A tyrosine with its backbone open to hydrogen bonding marks this site on a DUF2794 domain-containing protein from Alphaproteobacteria. Its strand shares the site with a helix and a proline-rich loop.

Target: MTMDAIPPAPSAPSAPNPQQVAFDRREMSVIMSLYGRMVAAGEWRDYGISCLRDLAVFSVFRRTAEHPLYRIEKHPKLRNRQGLYAVVGMDGQILKRGSDLKAVLRVLERKLIRAVK

Starting minibinder, 78 residues: MQIYATKRGERVYAVPMDGELYLFVANVPRAYRLLRADPDVTLHAGGRIYSARVEEVDPEPDFVILRITEIRYRGEAQ

This is the structural model for those sequences.
């Protein structure tokens, strides 16, 4: 059996299953605006992204292959309870949760102000 | 699983959106400069290796969005 000659949007590296949670373009832009500033300040060096059945995770690292400093999570099933988004610290402690991603990420922007000094 | 692009030792995660793959790359790191100079990348997914090309879609003050295009299977990772 030959494969289709027209490759769809990268089916071989395959887009995630529609049942998986992912950040949309606007959410990624908000996260990356903060990340880019923190990288420029020398605070963060690497990130990872996971798209899972119940949540999407943006993990932030000081150095590649170490413990994540923070995780930025999107939990659609928690939207009407404690909030769609969370920032989680190194110990697994929820630092902030809420429905507005920019507002939730403000907990991390305090560290940016210190770095820019 | 994770999908990522590499170029000369730099690694950037690929994000699938709307049937396409994108790179979100901070403007300061070496990776962005390499991708601007030469848009050809190696793409890695599930133990497979592909060649691909990036094109800039949306510049922002602190990062850039690049679309991954022209994906061709090259083989399995060693």
């Amino acid at each position: 059996m030959t494969m289709d000659a027209i490759p769809p949007a990268p089916s071989a590296p395959s887009a995630p299953n529609p049942q998986q949670v992912a950040f949309d373009r606007r959410e990624m832009s908000v996260i990356m605006s903060l990340y880019g500033r923190m990288v420029a300040a020398g605070e963060w060096r690497d990130y990872g992204i996971s798209c899972l059945r119940d949540l999407a995770v943006f993990s932030v690292f000081r150095r590649t292959a170490e413990h994540p400093l923070y995780r930025i999570e999107k939990h659609p099933k928690l939207r009407n309870r404690q909030g769609l988004y969370a920032v989680v610290g190194m110990d697994g402690q929820i630092l902030k949760r809420g429905s507005d991603l920019k507002a939730v990420l403000r907990v991390l922007e305090r560290k940016l102000i210190r770095a820019v000094k | 699983m994770q999908i990522y692009a590499t170029k000369r030792g730099e690694r950037v995660y690929a994000v699938p959106m709307d049937g396409e793959l994108y790179l979100f790359v901070a403007n300061v790191p070496r990776a962005y400069r390499l991708l601007r100079a030469d848009p050809d990348v190696t793409l890695h997914a599930g133990g497979r290796i592909y060649s691909a090309r990036v094109e800039e879609v949306d510049p922002e003050p602190d990062f850039v969005i690049l679309r991954i295009t022209e994906i061709r299977y090259r083989g399995e990772a060693q």

Every structure and outcome here is computed, and none has been checked by experiment. Each round edits the baseline, meaning the best design so far. Residues belong to the binder unless marked as the target's.

Round 1. What do glycine in place of Glu20, arginine in place of Asp62 and isoleucine in place of Phe63 mean for target engagement?

Prediction: Probably weaker engagement. Loop residue Asp62 lies against target Gly36 and Arg37, so arginine brings two positive charges together, which likely repel. Ile63 loses phenylalanine's contact with target Ser29. The binder shifts, and Phe24 loses its backbone hydrogen bond to target Tyr47.

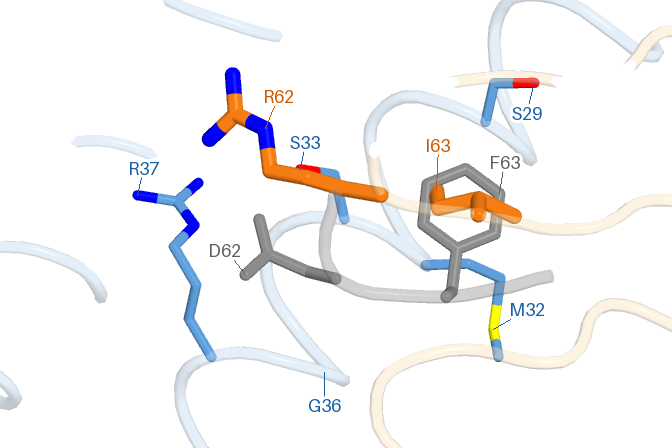
Isoleucine in place of Phe63 and arginine in place of Asp62, with old side chains gray, new ones orange, and target Ser29, Met32, Ser33, Gly36 and Arg37 blue. Only one of the repeated predictions is pictured each time, with dashes for its possible hydrogen bonds; some don't hold up in repeat predictions, and the text doesn't count them.

Round 2. Suppose we introduce aspartate in place of both Gln2 and Tyr22, and isoleucine in place of Phe63. What happens to binding?

Prediction: Modelled binding decreases, and no reliable pose emerges. Gln2 and Tyr22 only graze the target, while Phe63 rests on the target helix at Ser29, Met32 and Ser33. Branched isoleucine may cover that patch less well than a flat ring.

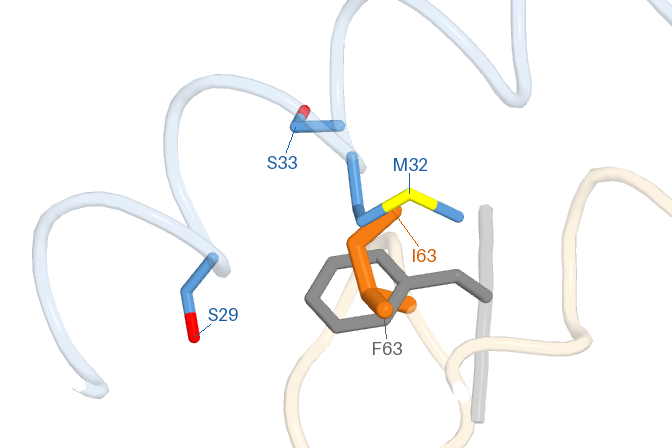
Isoleucine in place of Phe63, overlaid on the baseline pose beside target Ser29, Met32 and Ser33.

Round 3. Do tyrosine in place of Glu20, isoleucine in place of Phe24 and glutamate in place of Arg48 strengthen or weaken the complex?

Prediction: They greatly weaken the computed complex, leaving its arrangement uncertain. Of the original three, only Phe24, on strand 3, makes steady contact, so losing its ring against target Met28 and Met32 is a plausible cause.

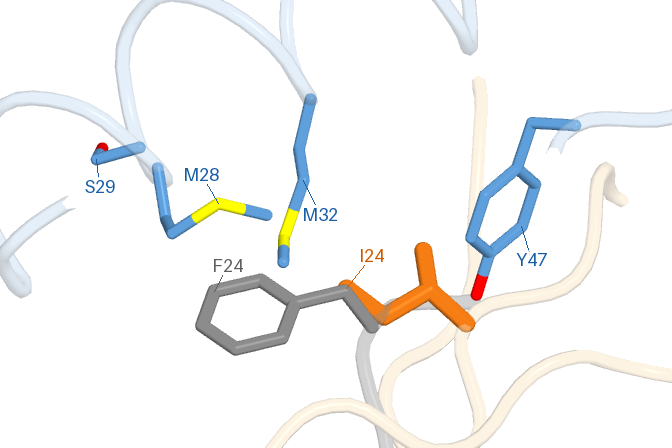
Isoleucine in place of Phe24, with target Met28, Met32 and Tyr47.

Round 4. True or false: isoleucine in place of Gly19, phenylalanine in place of Glu20 and tryptophan in place of Tyr22 would boost affinity?

Prediction: False; expected affinity falls sharply, with no dependable pose. Tyr22 merely brushes target Arg25 and the other two make no steady contact, so the contacts do not explain this.

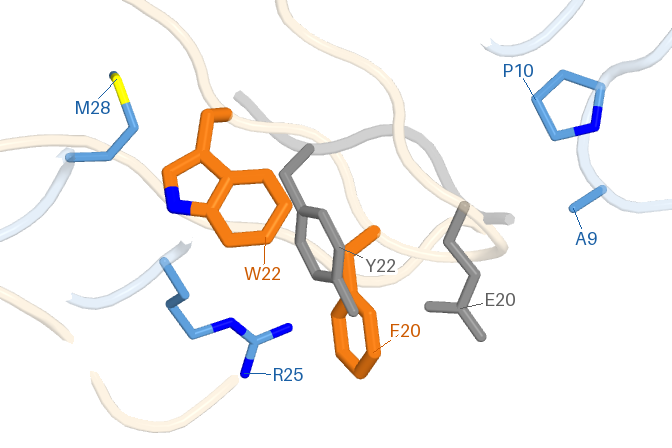
Tryptophan in place of Tyr22 and phenylalanine in place of Glu20, overlaid on the baseline pose with target Arg25 and Met28.

Round 5. How does tryptophan in place of each of Tyr13, Phe24 and Tyr50 affect complex formation?

Prediction: Complex formation is predicted to be favoured, and this becomes the baseline. Trp13, on strand 2, keeps the packing against target Tyr47 and Gly48 and adds a hydrogen bond to that tyrosine's backbone. Trp24 spreads beyond target Met28 and Met32 to Arg25 and Ser29. Trp50, on strand 5, trades target Pro13 for Pro10, Ser11 and Ala12, hydrogen bonding to the target backbone at Pro10. Tryptophan's broad ring and hydrogen bond donor probably suit these surfaces, though no edit can be credited alone.

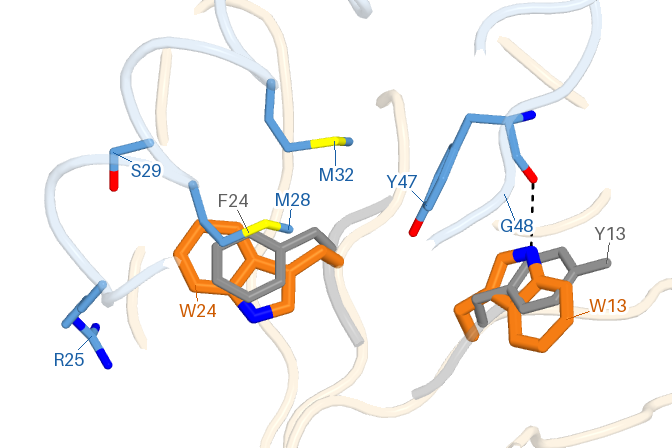
Tryptophan in place of Phe24 and Tyr13, with target Arg25, Met28, Met32 and Tyr47.

Round 6. What do isoleucine in place of Met17 and alanine in place of both Leu21 and Pro29 mean for engagement?

Prediction: Probably far stronger engagement in the model, and all three edits join the baseline. Met17 touches target Asp24, Arg25 and Met28, whereas Ile17 keeps only the arginine. Ala21 gives up target Pro13 and Ser14, and Ala29 a faint contact with target Val39. Meanwhile, Gln2 gains target Ser50, and Trp13 gains target Ile49 and a backbone hydrogen bond to target Tyr47. The trimming may let the binder settle better along the target strand.

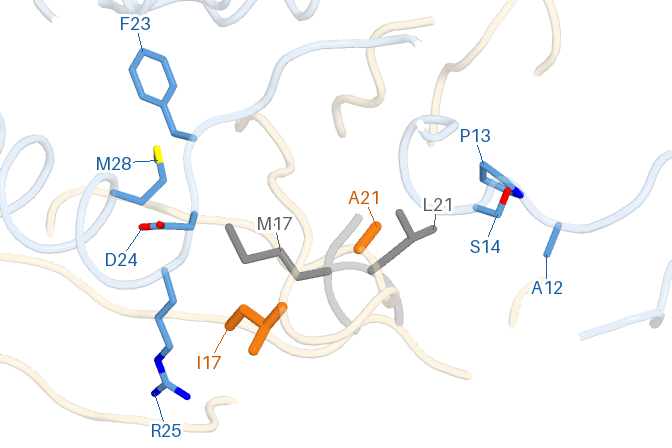
Isoleucine in place of Met17 and alanine in place of Leu21, with target Pro13, Ser14 and Arg25.

Round 7. With isoleucine in place of Pro16 and methionine in place of both Asp58 and Asp62, what happens to binding?

Prediction: Computed binding stays about level. Salt bridges from Asp58 to target Arg25 and Asp62 to target Arg37 disappear, but Met62 still lies against the helix, and Ile16 adds target Pro13 and Ser14. New packing may offset the lost charge pairs. The baseline stands.

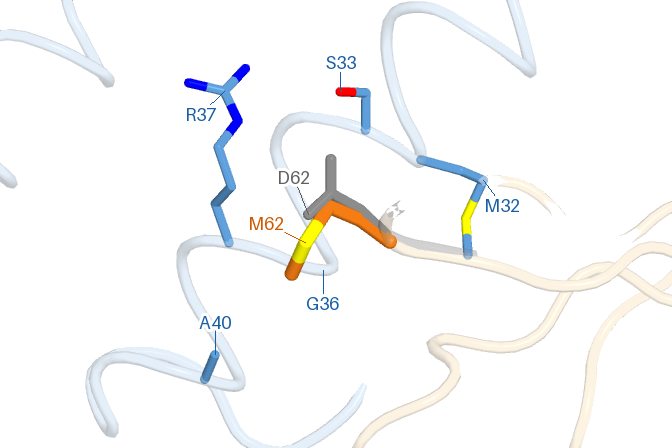
Methionine in place of Asp62, with target Ser33, Gly36 and Arg37.

Round 8. Do phenylalanine in place of Val12, histidine in place of Phe63 and tryptophan in place of Tyr73 strengthen or weaken the complex?

Prediction: They severely weaken the modelled complex, and the binder cannot be placed reliably. Histidine may be too polar for target Met32. Larger rings could also crowd target Tyr47, which Val12 skims, or target Ala9 and Pro10, where Tyr73 rests.

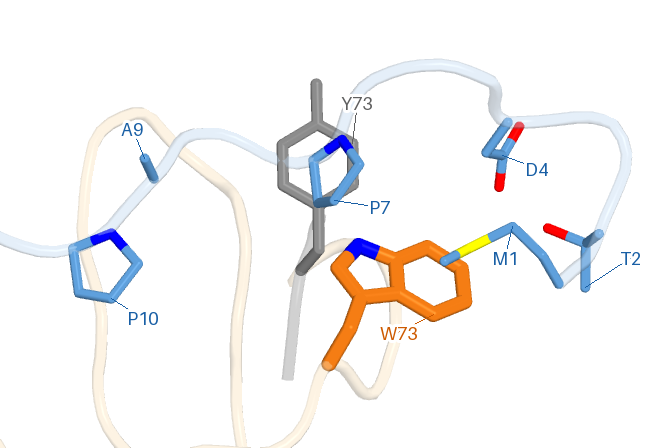
Tryptophan in place of Tyr73, with target Ala9 and Pro10.

Round 9. True or false: threonine in place of Trp13, tyrosine in place of Trp24 and histidine in place of Ala26 would boost affinity?

Prediction: False; predicted affinity drops steeply, without a convincing pose. Smaller residues at 13 and 24 probably cover less of the target strand and helix, while histidine may fit poorly where Ala26 meets target Tyr35.

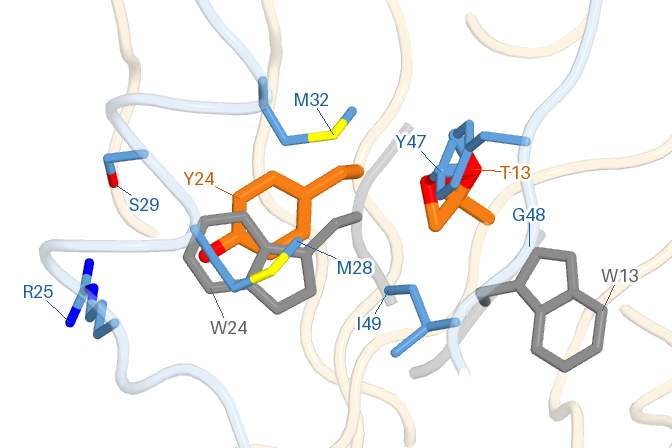
Tyrosine in place of Trp24 and threonine in place of Trp13, with target Met28, Met32 and Tyr47.

Round 10. How do leucine in place of Gly19, histidine in place of Arg48 and methionine in place of Phe63 affect complex formation?

Prediction: Formation is predicted to be strongly disfavoured, with the pose unresolved. In the baseline, Gly19 grazes target Ala15 and Arg48 leans on target Pro10. Leucine might strain the binder's loop, and flexible methionine may substitute poorly for a rigid ring on the helix.

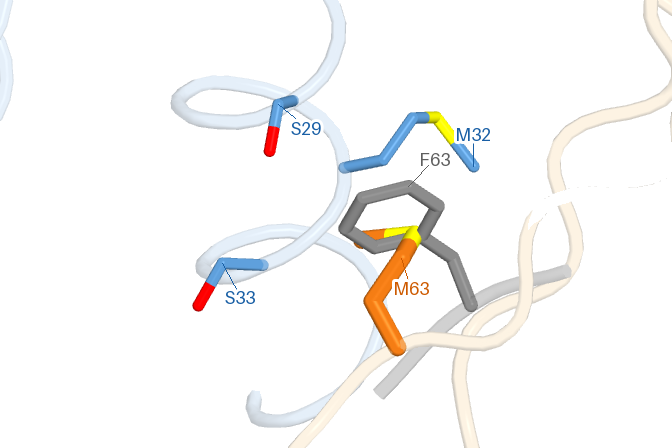
Methionine in place of Phe63, with target Ser29, Met32 and Ser33.

Round 11. What do valine in place of Ile3, leucine in place of Ala45 and arginine in place of Phe63 mean for engagement?

Prediction: Much weaker engagement is expected, and no clear pose appears. Ile3 and Ala45 both touch target Pro13, so resizing them may spoil that fit. Arginine would also bring charge beside nonpolar target Met32.

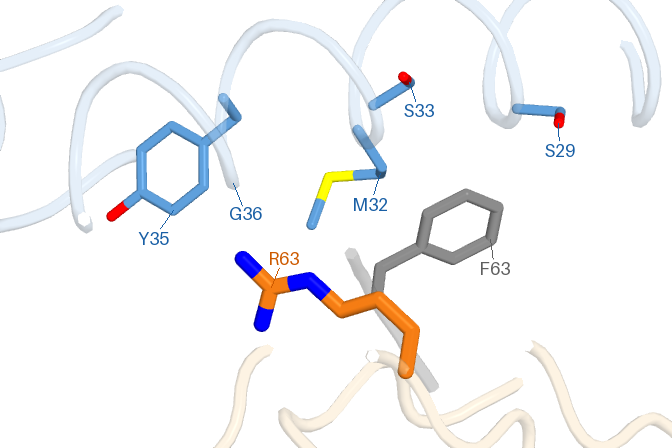
Arginine in place of Phe63, with target Ser29, Met32 and Ser33.

Round 12. Given glycine in place of Ala26, threonine in place of Ile71 and phenylalanine in place of Tyr73, what happens to binding?

Prediction: Modelled binding decreases greatly. Thr71 still meets target Ala12, and Phe73 target Ala9 and Pro10. Gly26 loses target Tyr35 and may loosen strand 3, but these modest contact changes hardly explain so large a drop.

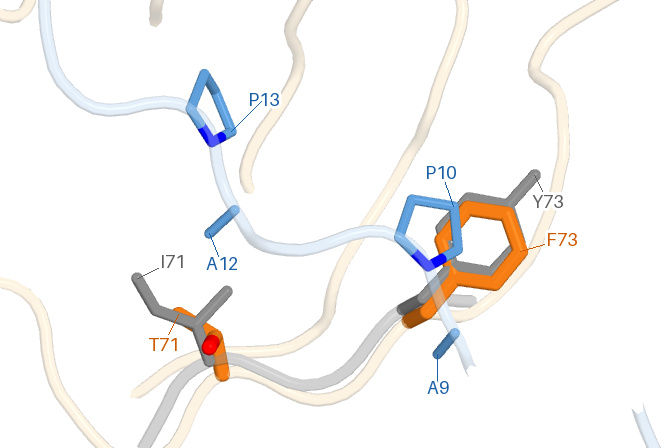
Phenylalanine in place of Tyr73 and threonine in place of Ile71, with target Ala9, Pro10 and Ala12.

Round 13. Do arginine in place of Gln2, leucine in place of Ala26 and proline in place of Asn27 strengthen or weaken the complex?

Prediction: Neither; computed strength is about the same, and the baseline stays. Arg2 retains target Ser50, and Leu26 extends from target Tyr35 to Met32, Gly36 and Val39. Elsewhere, binder Pro16 leaves target Ala15 and Pro16 for other partners, perhaps cancelling any gain.

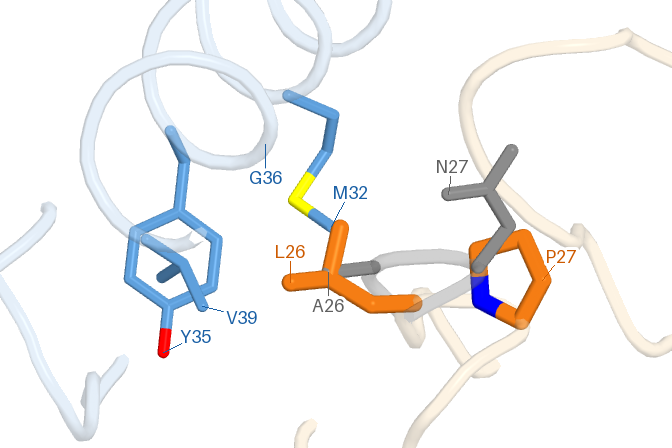
Leucine in place of Ala26 and proline in place of Asn27, with target Met32, Tyr35 and Val39.

Round 14. True or false: leucine in place of Gln2, phenylalanine in place of Ala26 and glutamate in place of Asp62 would boost affinity?

Prediction: False; expected affinity goes far down. Leu2 scarcely reaches target Ser50, Glu62 lacks the salt bridge to target Arg37, and Trp13 loses its backbone hydrogen bond to target Tyr47. Phe26 adds target Met32 and Gly36, but its bulk may displace the binder.

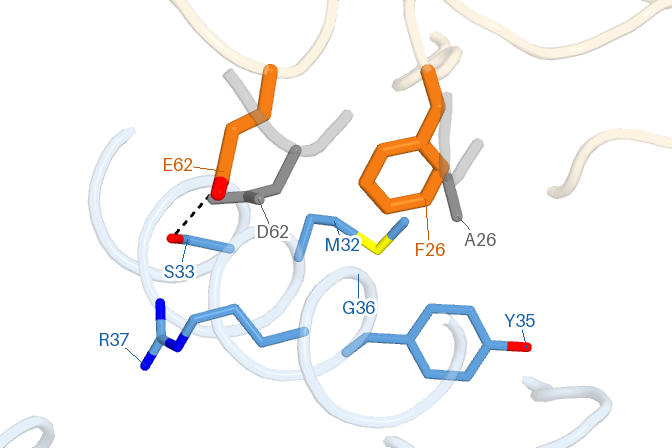
Glutamate in place of Asp62 and phenylalanine in place of Ala26, with target Met32, Tyr35 and Arg37.

Round 15. How do methionine in place of Ile17, leucine in place of Phe63 and phenylalanine in place of Tyr73 affect complex formation?

Prediction: Formation is predicted to be heavily disfavoured, with no trustworthy pose. Leucine is nonpolar too, so ring shape may matter against target Met32. Restoring Met17 near target Arg25 or removing the Tyr73 hydroxyl could also contribute.

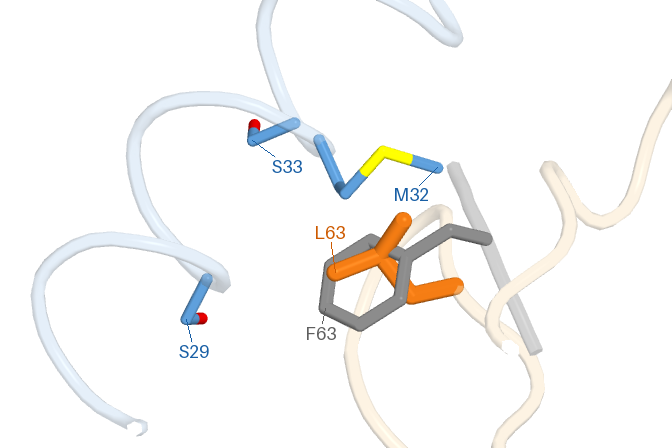
Leucine in place of Phe63, with target Ser29, Met32 and Ser33.

Round 16. With isoleucine in place of Val12, methionine in place of Val28 and glutamate in place of Asp62, what happens to binding?

Prediction: Modelled binding stays roughly put, and the baseline remains. Ile12 still only skims target Tyr47, while Met28 keeps target Ala40 but loses target Val39. Glu62 preserves the salt bridge to target Arg37, suggesting that glutamate alone does not explain round 14.

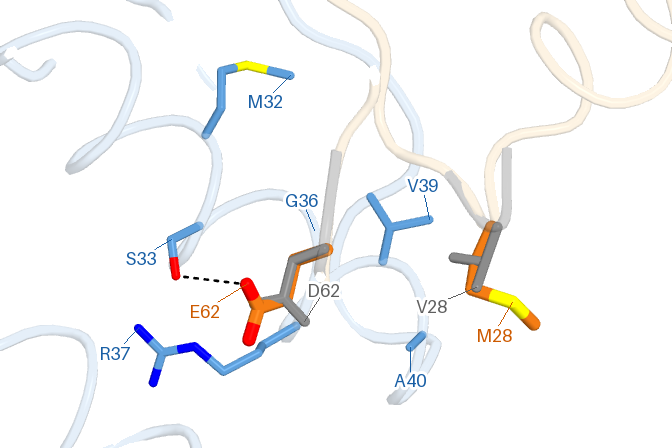
Glutamate in place of Asp62 and methionine in place of Val28, with target Arg37, Val39 and Ala40.

The best design combines the edits of rounds 5 and 6. It has a confidently modelled interface and is predicted to bind far better than the start.

Final binder: MQIYATKRGERVWAVPIDGEAYLWVANVARAYRLLRADPDVTLHAGGRIWSARVEEVDPEPDFVILRITEIRYRGEAQ

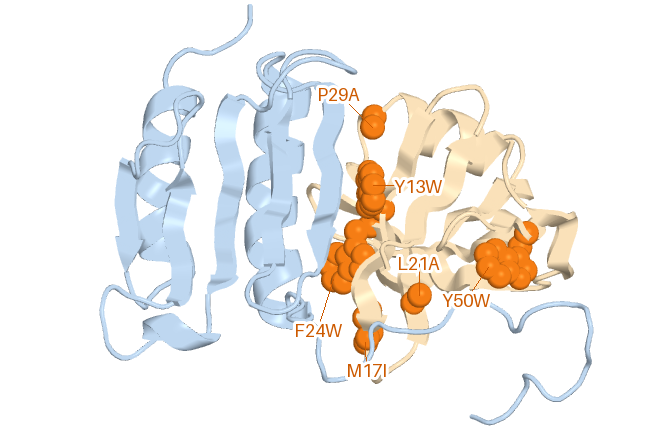
The final complex, with the target pale blue, the binder pale orange and side chains that differ from the start as orange spheres.

For this target, the predictions favour broad aromatic side chains: Trp13 along the target strand at Tyr47, Trp24 and Phe63 on the target helix around Met32, and Trp50 and Tyr73 on the proline-rich loop. Backbone hydrogen bonds to target Tyr47 accompany that packing, and compact Ile17, Ala21 and Ala29 are favoured as a set. Near target Arg37, position 62 accommodates an acid or methionine, while positive charge looks best avoided. Position 26 accepts alanine or leucine, whereas designs with glycine, histidine or phenylalanine there fare far worse. The predictions also discourage shrinking Trp13 or Trp24 and replacing Phe63, though each of those changes appears only alongside other edits.